# Tuning a nanobody against a Tetragenococcus halophilus protein

A glutamate projects from a helix of the target, placing a negative charge beside a patch of methionine, valine, proline and isoleucine side chains. The target is a putative Se/S carrier protein-like domain-containing protein from Tetragenococcus halophilus, and the binder is a nanobody. All structures and binding outcomes here are computed predictions, not measurements.

Target sequence: MECLLTFSNTHQVMKAEDVLNKQNIFTKPMPLPRDLGDFCGISLRIDRGQIEQGCEILRCNDVNLDGIYDIIQKNNKKEYVPWQN

Starting nanobody: QVQLVESGGGMVQPGGSLRLSCAASGFTFSDYYMSWVRRAPGKGPEWVSVISAKSNSASYADSVEGRFTISRDNAKNTLYLQMNSLKPEDTALYYCARIDDGGGLIGSGYWGQGTQVTVSS

This is the structural model for those sequences.
Amino acid sequence: MECLLTFSNTHQVMKAEDVLNKQNIFTKPMPLPRDLGDFCGISLRIDRGQIEQGCEILRCNDVNLDGIYDIIQKNNKKEYVPWQN
Amino acid sequence: QVQLVESGGGMVQPGGSLRLSCAASGFTFSDYYMSWVRRAPGKGPEWVSVISAKSNSASYADSVEGRFTISRDNAKNTLYLQMNSLKPEDTALYYCARIDDGGGLIGSGYWGQGTQVTVSS
Repeated sequence: MECLLTFSNTHQVMKAEDVLNKQNIFTKPMPLPRDLGDFCGISLRIDRGQIEQGCEILRCNDVNLDGIYDIIQKNNKKEYVPWQN
Repeated sequence: QVQLVESGGGMVQPGGSLRLSCAASGFTFSDYYMSWVRRAPGKGPEWVSVISAKSNSASYADSVEGRFTISRDNAKNTLYLQMNSLKPEDTALYYCARIDDGGGLIGSGYWGQGTQVTVSS
């Protein structure tokens, strides 16, 4: 099960992926889903089991995270629901 | 000035393969995420794939996952798309796009003129 991390710009996405990768937390870039914004931005997929560690790493490296969403497969369609701690 | 030049398109039968190339110049290629975008006849642009600046992560649209592979050679300033198991619905004009902060995967304004892929029996 995966979560989606959203960011305000591509610089933050690149920084996030770099700092997470250095701690062996691997992410995959994808388009910001239309459900979550009006722009074609970049977001990152991350394993749900790594979200708490990932968020702490991002915070410690001054990466500005806009949002976190659970990715839920429903009726052959992906839905994005705010992640709840 | 930023230039992106796509090549490698052509006509192929269903089940065939093609490899697209994109030659980049006018910017530091290794600093940017790169993507492939396609435009099928009568349709708007569709994101196909994206690759990180350091080539350590990539993602694909559901319609092409498992069939297409994005790659890059930062020493040659070149982006690639290996397309296998091609289907008629893959027929489109394929564009190489640079990812900027304001433009996202398809809206940057920095893309080439495209290379045509036609899959037809």

Numbering runs sequentially along each chain, not by an antibody scheme. CDR1, CDR2 and CDR3 are the nanobody's binding loops. Each design is made from the current lead, initially the starting nanobody.

## 1. Position 50

Binder Val50, in CDR2, rests against target Pro29. How would you characterise the impact of tryptophan in place of Val50?

The bound state is predicted to be destabilised, and the change is dropped. No reliable pose emerges, so crowding by the large ring is only a plausible explanation.

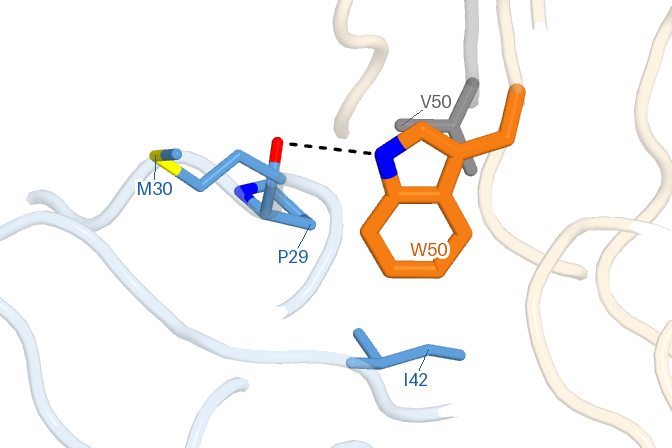
Tryptophan (orange) in place of Val50 (gray), with target Pro29, Met30 and Ile42 in blue. Here and below, any dashes link polar atoms that lie close in one sampled model; only those that persist from model to model count as bonds in the text.

## 2. Position 58

Binder Ala58, in CDR2, grazes target Lys28 and Pro29. With glutamine in place of Ala58, would the binder hold on more firmly?

No, the predicted hold is about as firm, and alanine stays. Glutamine skims the same residues, suggesting that its extra length finds little to engage. Elsewhere, binder Ile106 meets target Phe39.

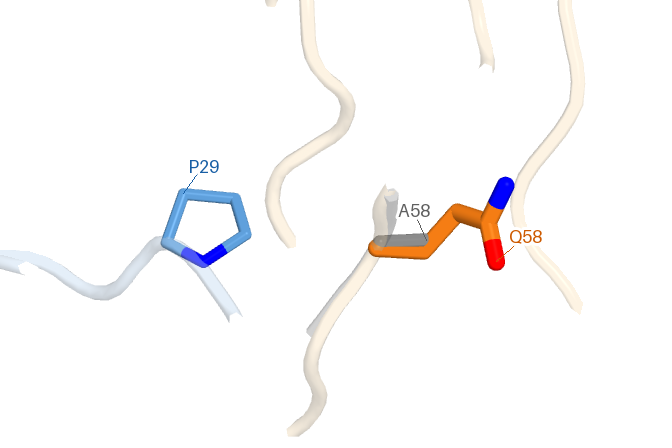
Glutamine in place of Ala58, with target Pro29.

## 3. Position 106

Binder Ile106, in CDR3, makes no lasting target contact. What is the verdict on tyrosine in place of Ile106?

It is predicted to be beneficial, and this design becomes the current lead. Tyrosine makes no lasting contact either, but binder Ile99 now packs against target Gly41, and binder Asp100 and Gly102 form backbone hydrogen bonds with target Gly41 and Phe39, respectively. It may act indirectly, by shaping the loop.

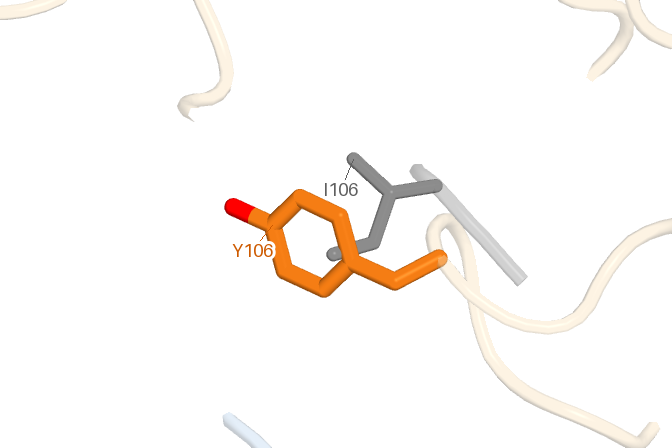
Tyrosine in place of Ile106, with the old binder laid onto the new pose and no target residue near enough to draw.

## 4. Positions 54 and 55

In CDR2, binder Lys54 forms a salt bridge with target Asp18, while binder Ser55 has no steady partner. How do arginine in place of Lys54 and threonine in place of Ser55 affect the bound state?

The modelled complex is greatly stabilised, and both changes are kept. Thr55 hydrogen-bonds to target Glu17, while Arg54 lacks the salt bridge and only brushes target Met14. Binder Ser57 switches its hydrogen bond from target Glu17 to the backbone of target Thr27. Binder Val50 gains target Met30, and binder Asp100 loses its bond to target Gly41. The rearranged bonding around the glutamate may explain the gain, but neither change can be credited alone.

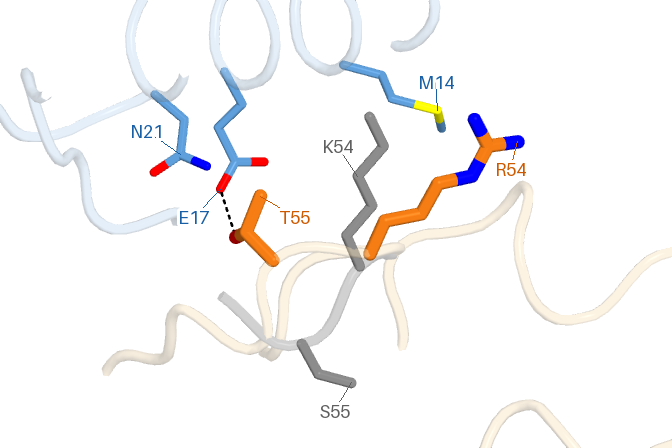
Arginine in place of Lys54 and threonine in place of Ser55, with target Met14, Glu17 and Asn21 and the old binder laid onto the new pose.

## 5. Positions 57 and 105

Binder Ser57 bonds to the backbone of target Thr27, and binder Leu105, in CDR3, lies against target Pro31. Would glycine in place of Ser57 and isoleucine in place of Leu105 tighten the hold?

No, the computed hold is much the same, and the current lead stands. Glycine loses the hydrogen bond, while isoleucine keeps the proline contact. Binder Ser52 and Ser59 gain contacts as binder Ile99 and Gly102 lose some, so the effects may cancel.

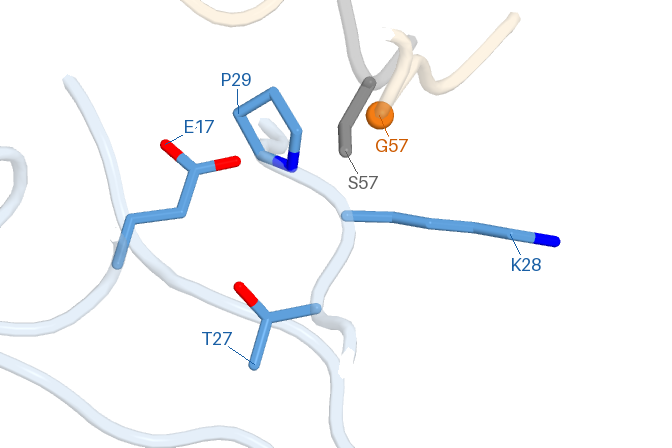
Glycine in place of Ser57, with target Glu17, Thr27, Lys28 and Pro29.

## 6. Positions 33 and 51

Binder Tyr33, in CDR1, nestles among target Val13, Met14, Pro29 and Ile42 and hydrogen-bonds to target Glu17. Binder Ile51 just reaches target Pro29. What is the verdict on threonine in place of Tyr33 and tryptophan in place of Ile51?

The pair is predicted to be severely detrimental and is discarded. No dependable pose is found. Threonine is probably too short to cover the hydrophobic patch and reach the glutamate, though the bulky tryptophan may contribute.

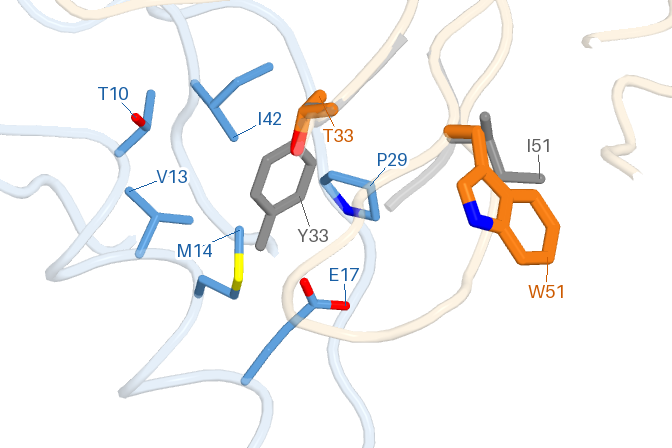
Threonine in place of Tyr33 and tryptophan in place of Ile51, laid onto the earlier pose beside target Val13, Met14, Glu17, Pro29 and Ile42.

## 7. Positions 33 and 55

Binder Tyr33 and Thr55 both hydrogen-bond to target Glu17. What happens to the bound state with threonine in place of Tyr33 and glutamate in place of Thr55?

It is greatly destabilised in the prediction, and neither change is kept. The pose is again uncertain. Losing Tyr33 is the shared suspect, but the new glutamate could also repel target Glu17.

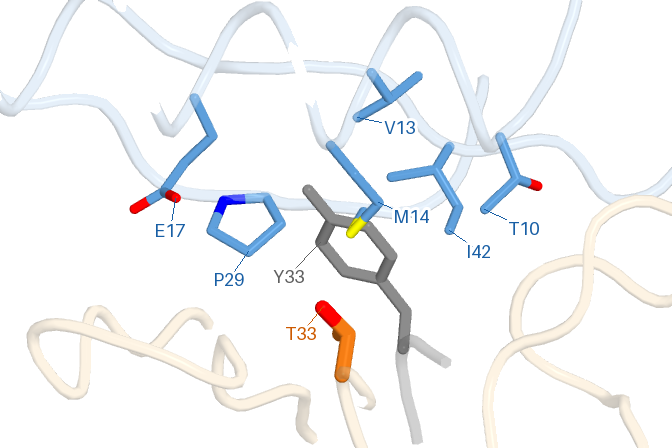
Threonine in place of Tyr33, with target Val13, Met14, Glu17, Pro29 and Ile42.

## 8. Positions 57 and 104

Binder Ser57 bonds to target Thr27, and binder Gly104, in CDR3, lightly touches target Gly41. Would phenylalanine in place of Ser57 and serine in place of Gly104 give a firmer grip?

No, a far weaker grip is predicted, and the current lead stands. The binder cannot be placed with confidence. The ring may crowd the target's surface, or CDR3 may need glycine's flexibility.

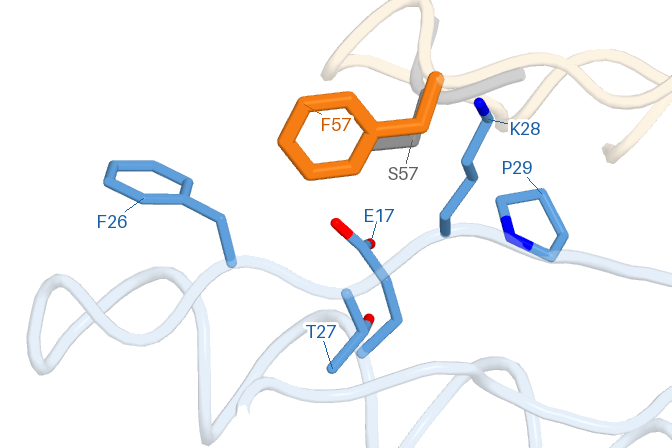
Phenylalanine in place of Ser57, with target Glu17 and Phe26 through Pro29.

## 9. Positions 32 and 99

Binder Tyr32, in CDR1, grazes target Met14, while binder Ile99, in CDR3, sits against target Gly41 and Ile42. What is the verdict on alanine in place of Tyr32 and leucine in place of Ile99?

The computed effect is detrimental, so both are dropped. Ala32 has no steady contact, and Leu99 keeps target Ile42 but loses target Gly41. Leucine's different branching may fit less well, or the tyrosine may have supported CDR1.

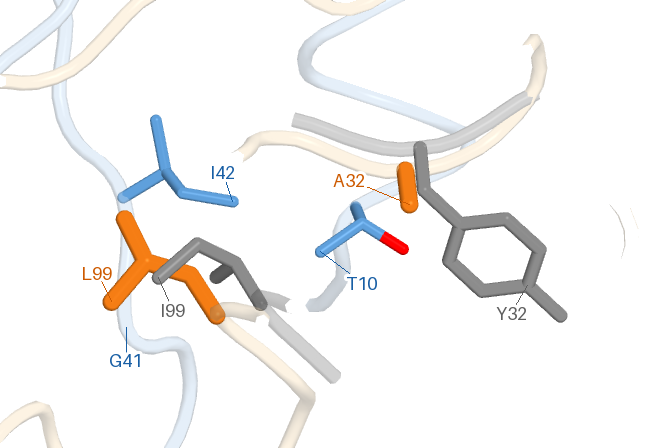
Alanine in place of Tyr32 and leucine in place of Ile99, with target Thr10, Gly41 and Ile42.

## 10. Positions 31 and 101

Binder Asp31, in CDR1, brushes target Met14. Binder Asp101, in CDR3, contacts target Asn9 and hydrogen-bonds to both the backbone and side chain of target Thr10. How do tyrosine in place of Asp31 and leucine in place of Asp101 affect the bound state?

Strong destabilisation is predicted, and neither is retained. Tyr31 still only brushes the methionine. Leu101 touches target Thr10 but bonds to it only through its own backbone. Aspartate often caps the start of a helix, and losing that role may be the cost here.

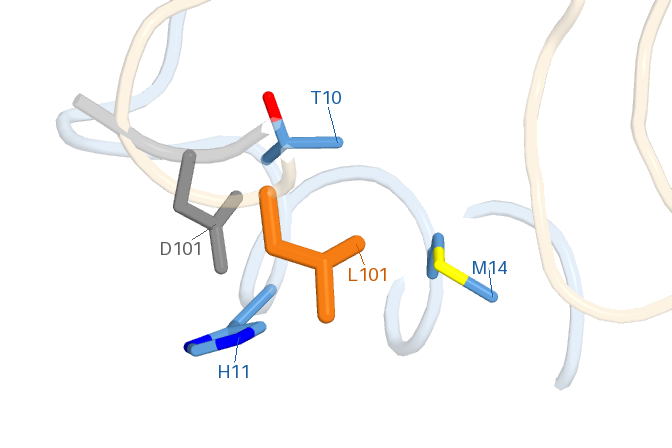
Leucine in place of Asp101, with target Thr10, His11 and Met14 and the old binder laid onto the new pose.

## 11. Positions 58 and 100

Binder Ala58 skims target Lys28 and Pro29, and binder Asp100 skims target Gly41. Would phenylalanine in place of Ala58 and tyrosine in place of Asp100 make the binder hold more firmly?

No, less firmly in the model, and the current lead stays. Both rings remain marginal to the interface, while binder Ser57 gains packing against target Pro29. The contacts do not explain the decline.

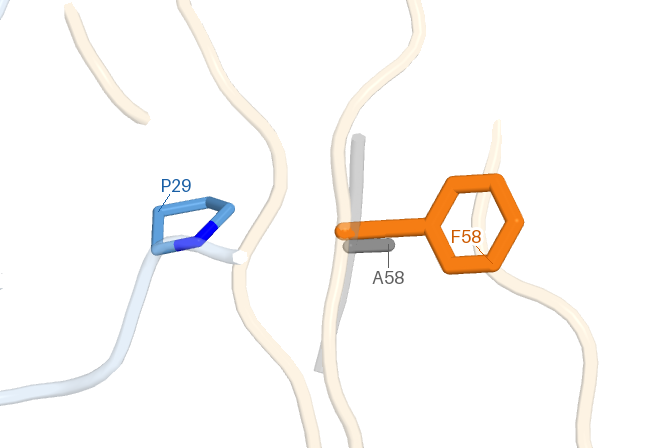
Phenylalanine in place of Ala58, with target Pro29.

## 12. Position 57

The hydroxyl of binder Ser57 bonds to the backbone of target Thr27. What is the verdict on alanine in place of Ser57?

It is predicted to be neutral, and serine stays. Alanine makes only glancing contact with target Glu17 and Thr27 through Pro29. Together with the glycine design, this suggests that the hydrogen bond is dispensable.

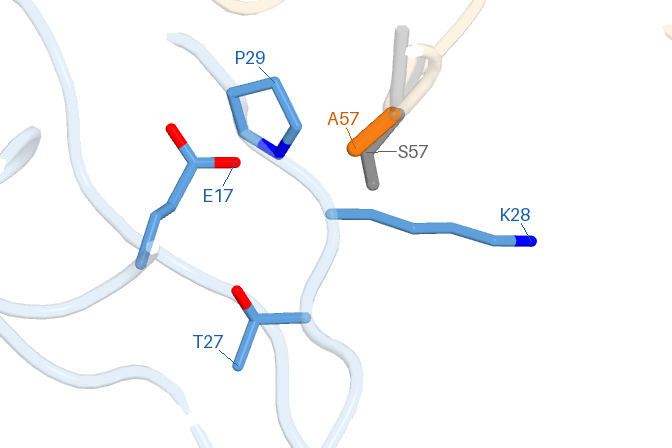
Alanine in place of Ser57, with target Glu17, Thr27, Lys28 and Pro29.

## 13. Position 101

Binder Asp101 engages target Thr10 through its carboxylate. How would you characterise the impact of serine in place of Asp101?

The computed bound state is greatly destabilised, so aspartate stays. Serine touches target His11 but, like leucine, bonds to target Thr10 only through its backbone. Binder Val50, Ala53 and Gly102 each lose a contact too. This single change suggests that a small polar group cannot stand in for the carboxylate.

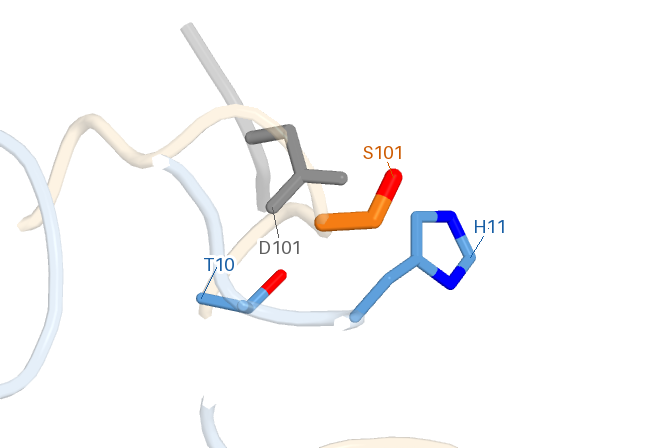
Serine in place of Asp101, with target Thr10 and His11 and the old binder laid onto the new pose.

## 14. Position 50

Binder Val50 now lies against target Pro29 and Met30. Would isoleucine in place of Val50 strengthen the hold?

No, the expected hold is about the same, and valine remains. Isoleucine also reaches target Ile42, and binder Ser57 regains its bond to target Glu17. There seems to be room for one more carbon, though not for tryptophan.

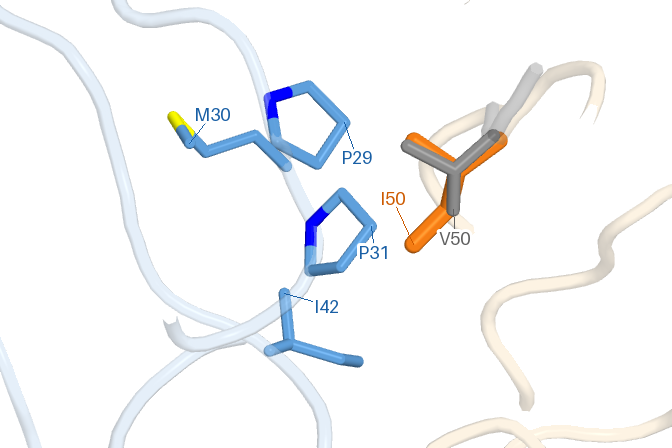
Isoleucine in place of Val50, with target Pro29, Met30, Pro31 and Ile42.

## 15. Positions 53 and 105

Binder Ala53, in CDR2, rests on target Met14, and binder Leu105 on target Pro31. What is the verdict on proline in place of Ala53 and isoleucine in place of Leu105?

The pair is predicted to be beneficial and is carried forward. Both residues keep their partners. Binder Arg54 gains a salt bridge with target Asp18, and binder Tyr33 and Thr55 reach target Thr10 and Asn21, respectively. Proline may hold CDR2 in a suitable shape, although neither change is tested alone.

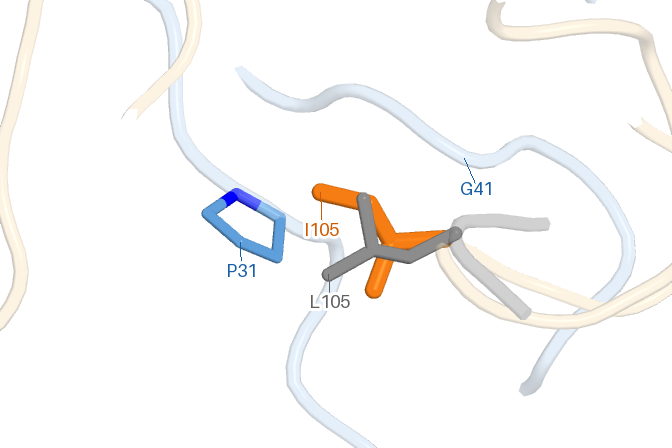
Isoleucine in place of Leu105, with target Pro31 and Gly41.

## 16. Position 53

Binder Pro53 presses against target Met14. What does valine in place of Pro53 do to the bound state?

The modelled complex is destabilised, so proline stays. Valine still meets the methionine, but binder Tyr33 loses target Thr10, and binder Thr55 loses packing against target Glu17 and Asn21. New contacts form at target Pro29 and Met30 instead. Proline's constrained backbone probably offers something that hydrophobic contact alone does not.

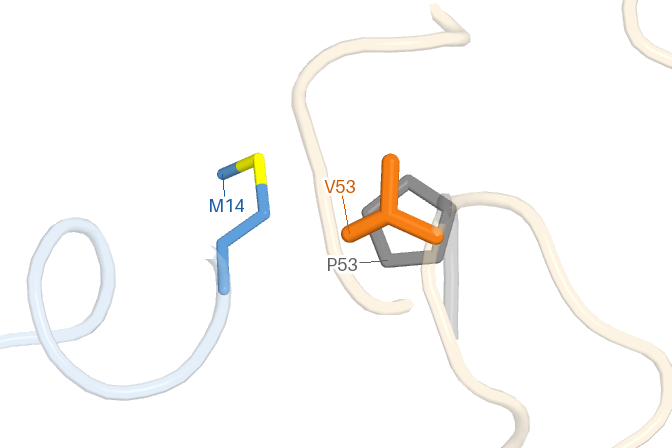
Valine in place of Pro53, with target Met14.

## 17. Position 54

Binder Arg54 lies along target Met14 and forms a salt bridge with target Asp18. With tyrosine in place of Arg54, would the binder hold on more firmly?

No, far less firmly by prediction, and arginine is kept. Tyrosine retains the methionine contact but loses the aspartate, and binder Tyr33 loses target Thr10. A long, positive side chain appears to suit this acidic stretch of helix.

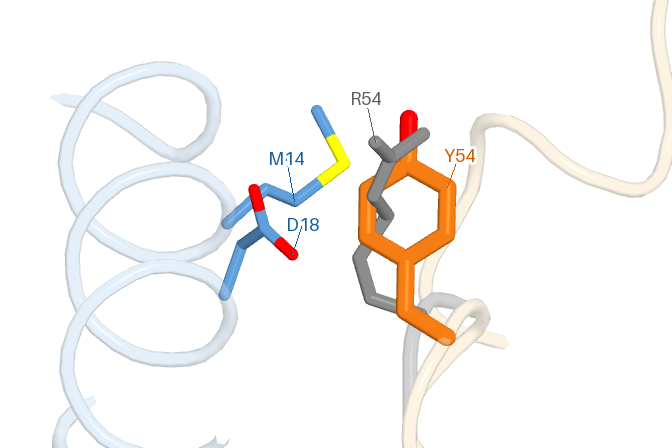
Tyrosine in place of Arg54, with target Met14 and Asp18.

## What the target wants from a binder

Design 15 is the best overall, with far better predicted binding than the start. It carries Pro53, Arg54, Thr55, Ile105 and Tyr106.

Final sequence: QVQLVESGGGMVQPGGSLRLSCAASGFTFSDYYMSWVRRAPGKGPEWVSVISPRTNSASYADSVEGRFTISRDNAKNTLYLQMNSLKPEDTALYYCARIDDGGGIYGSGYWGQGTQVTVSS

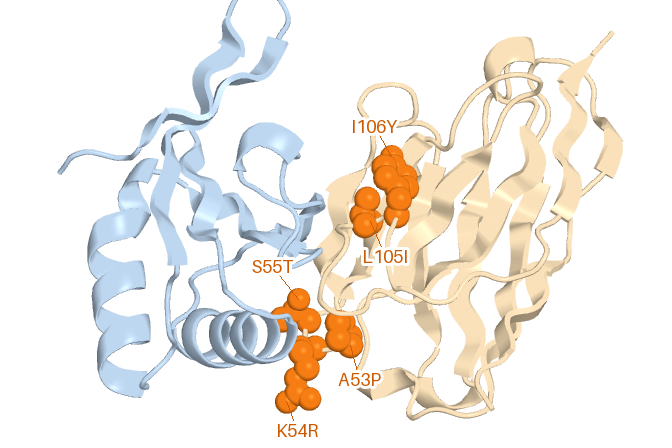
The final complex, with the target pale blue, the binder pale orange and side chains that differ from the start as orange spheres.

The predictions favor three anchors on the binder. Aspartate at 101 bonds to target Thr10, and arginine at 54 pairs with target Asp18. Tyrosine at 33 covers the hydrophobic patch while bonding to target Glu17, although its importance is inferred only from paired changes.

Around these, they favor proline at 53 against target Met14, threonine at 55 beside target Glu17, and medium-sized aliphatic side chains at 50, 99 and 105 against target Pro29, Ile42 and Pro31, respectively. Small residues suffice at 57. The binder's glycines at 102 to 104 bond to the backbone of target Asp38 and Phe39, and tyrosine at 106 seems to help indirectly.

The predictions argue against removing the charge at 54 or 101, placing tryptophan at 50, or exchanging proline for valine at 53. Paired changes also caution, less certainly, against shrinking binder Tyr33, placing an acid beside target Glu17, and adding aromatic bulk at binder positions 51, 57, 58 or 100.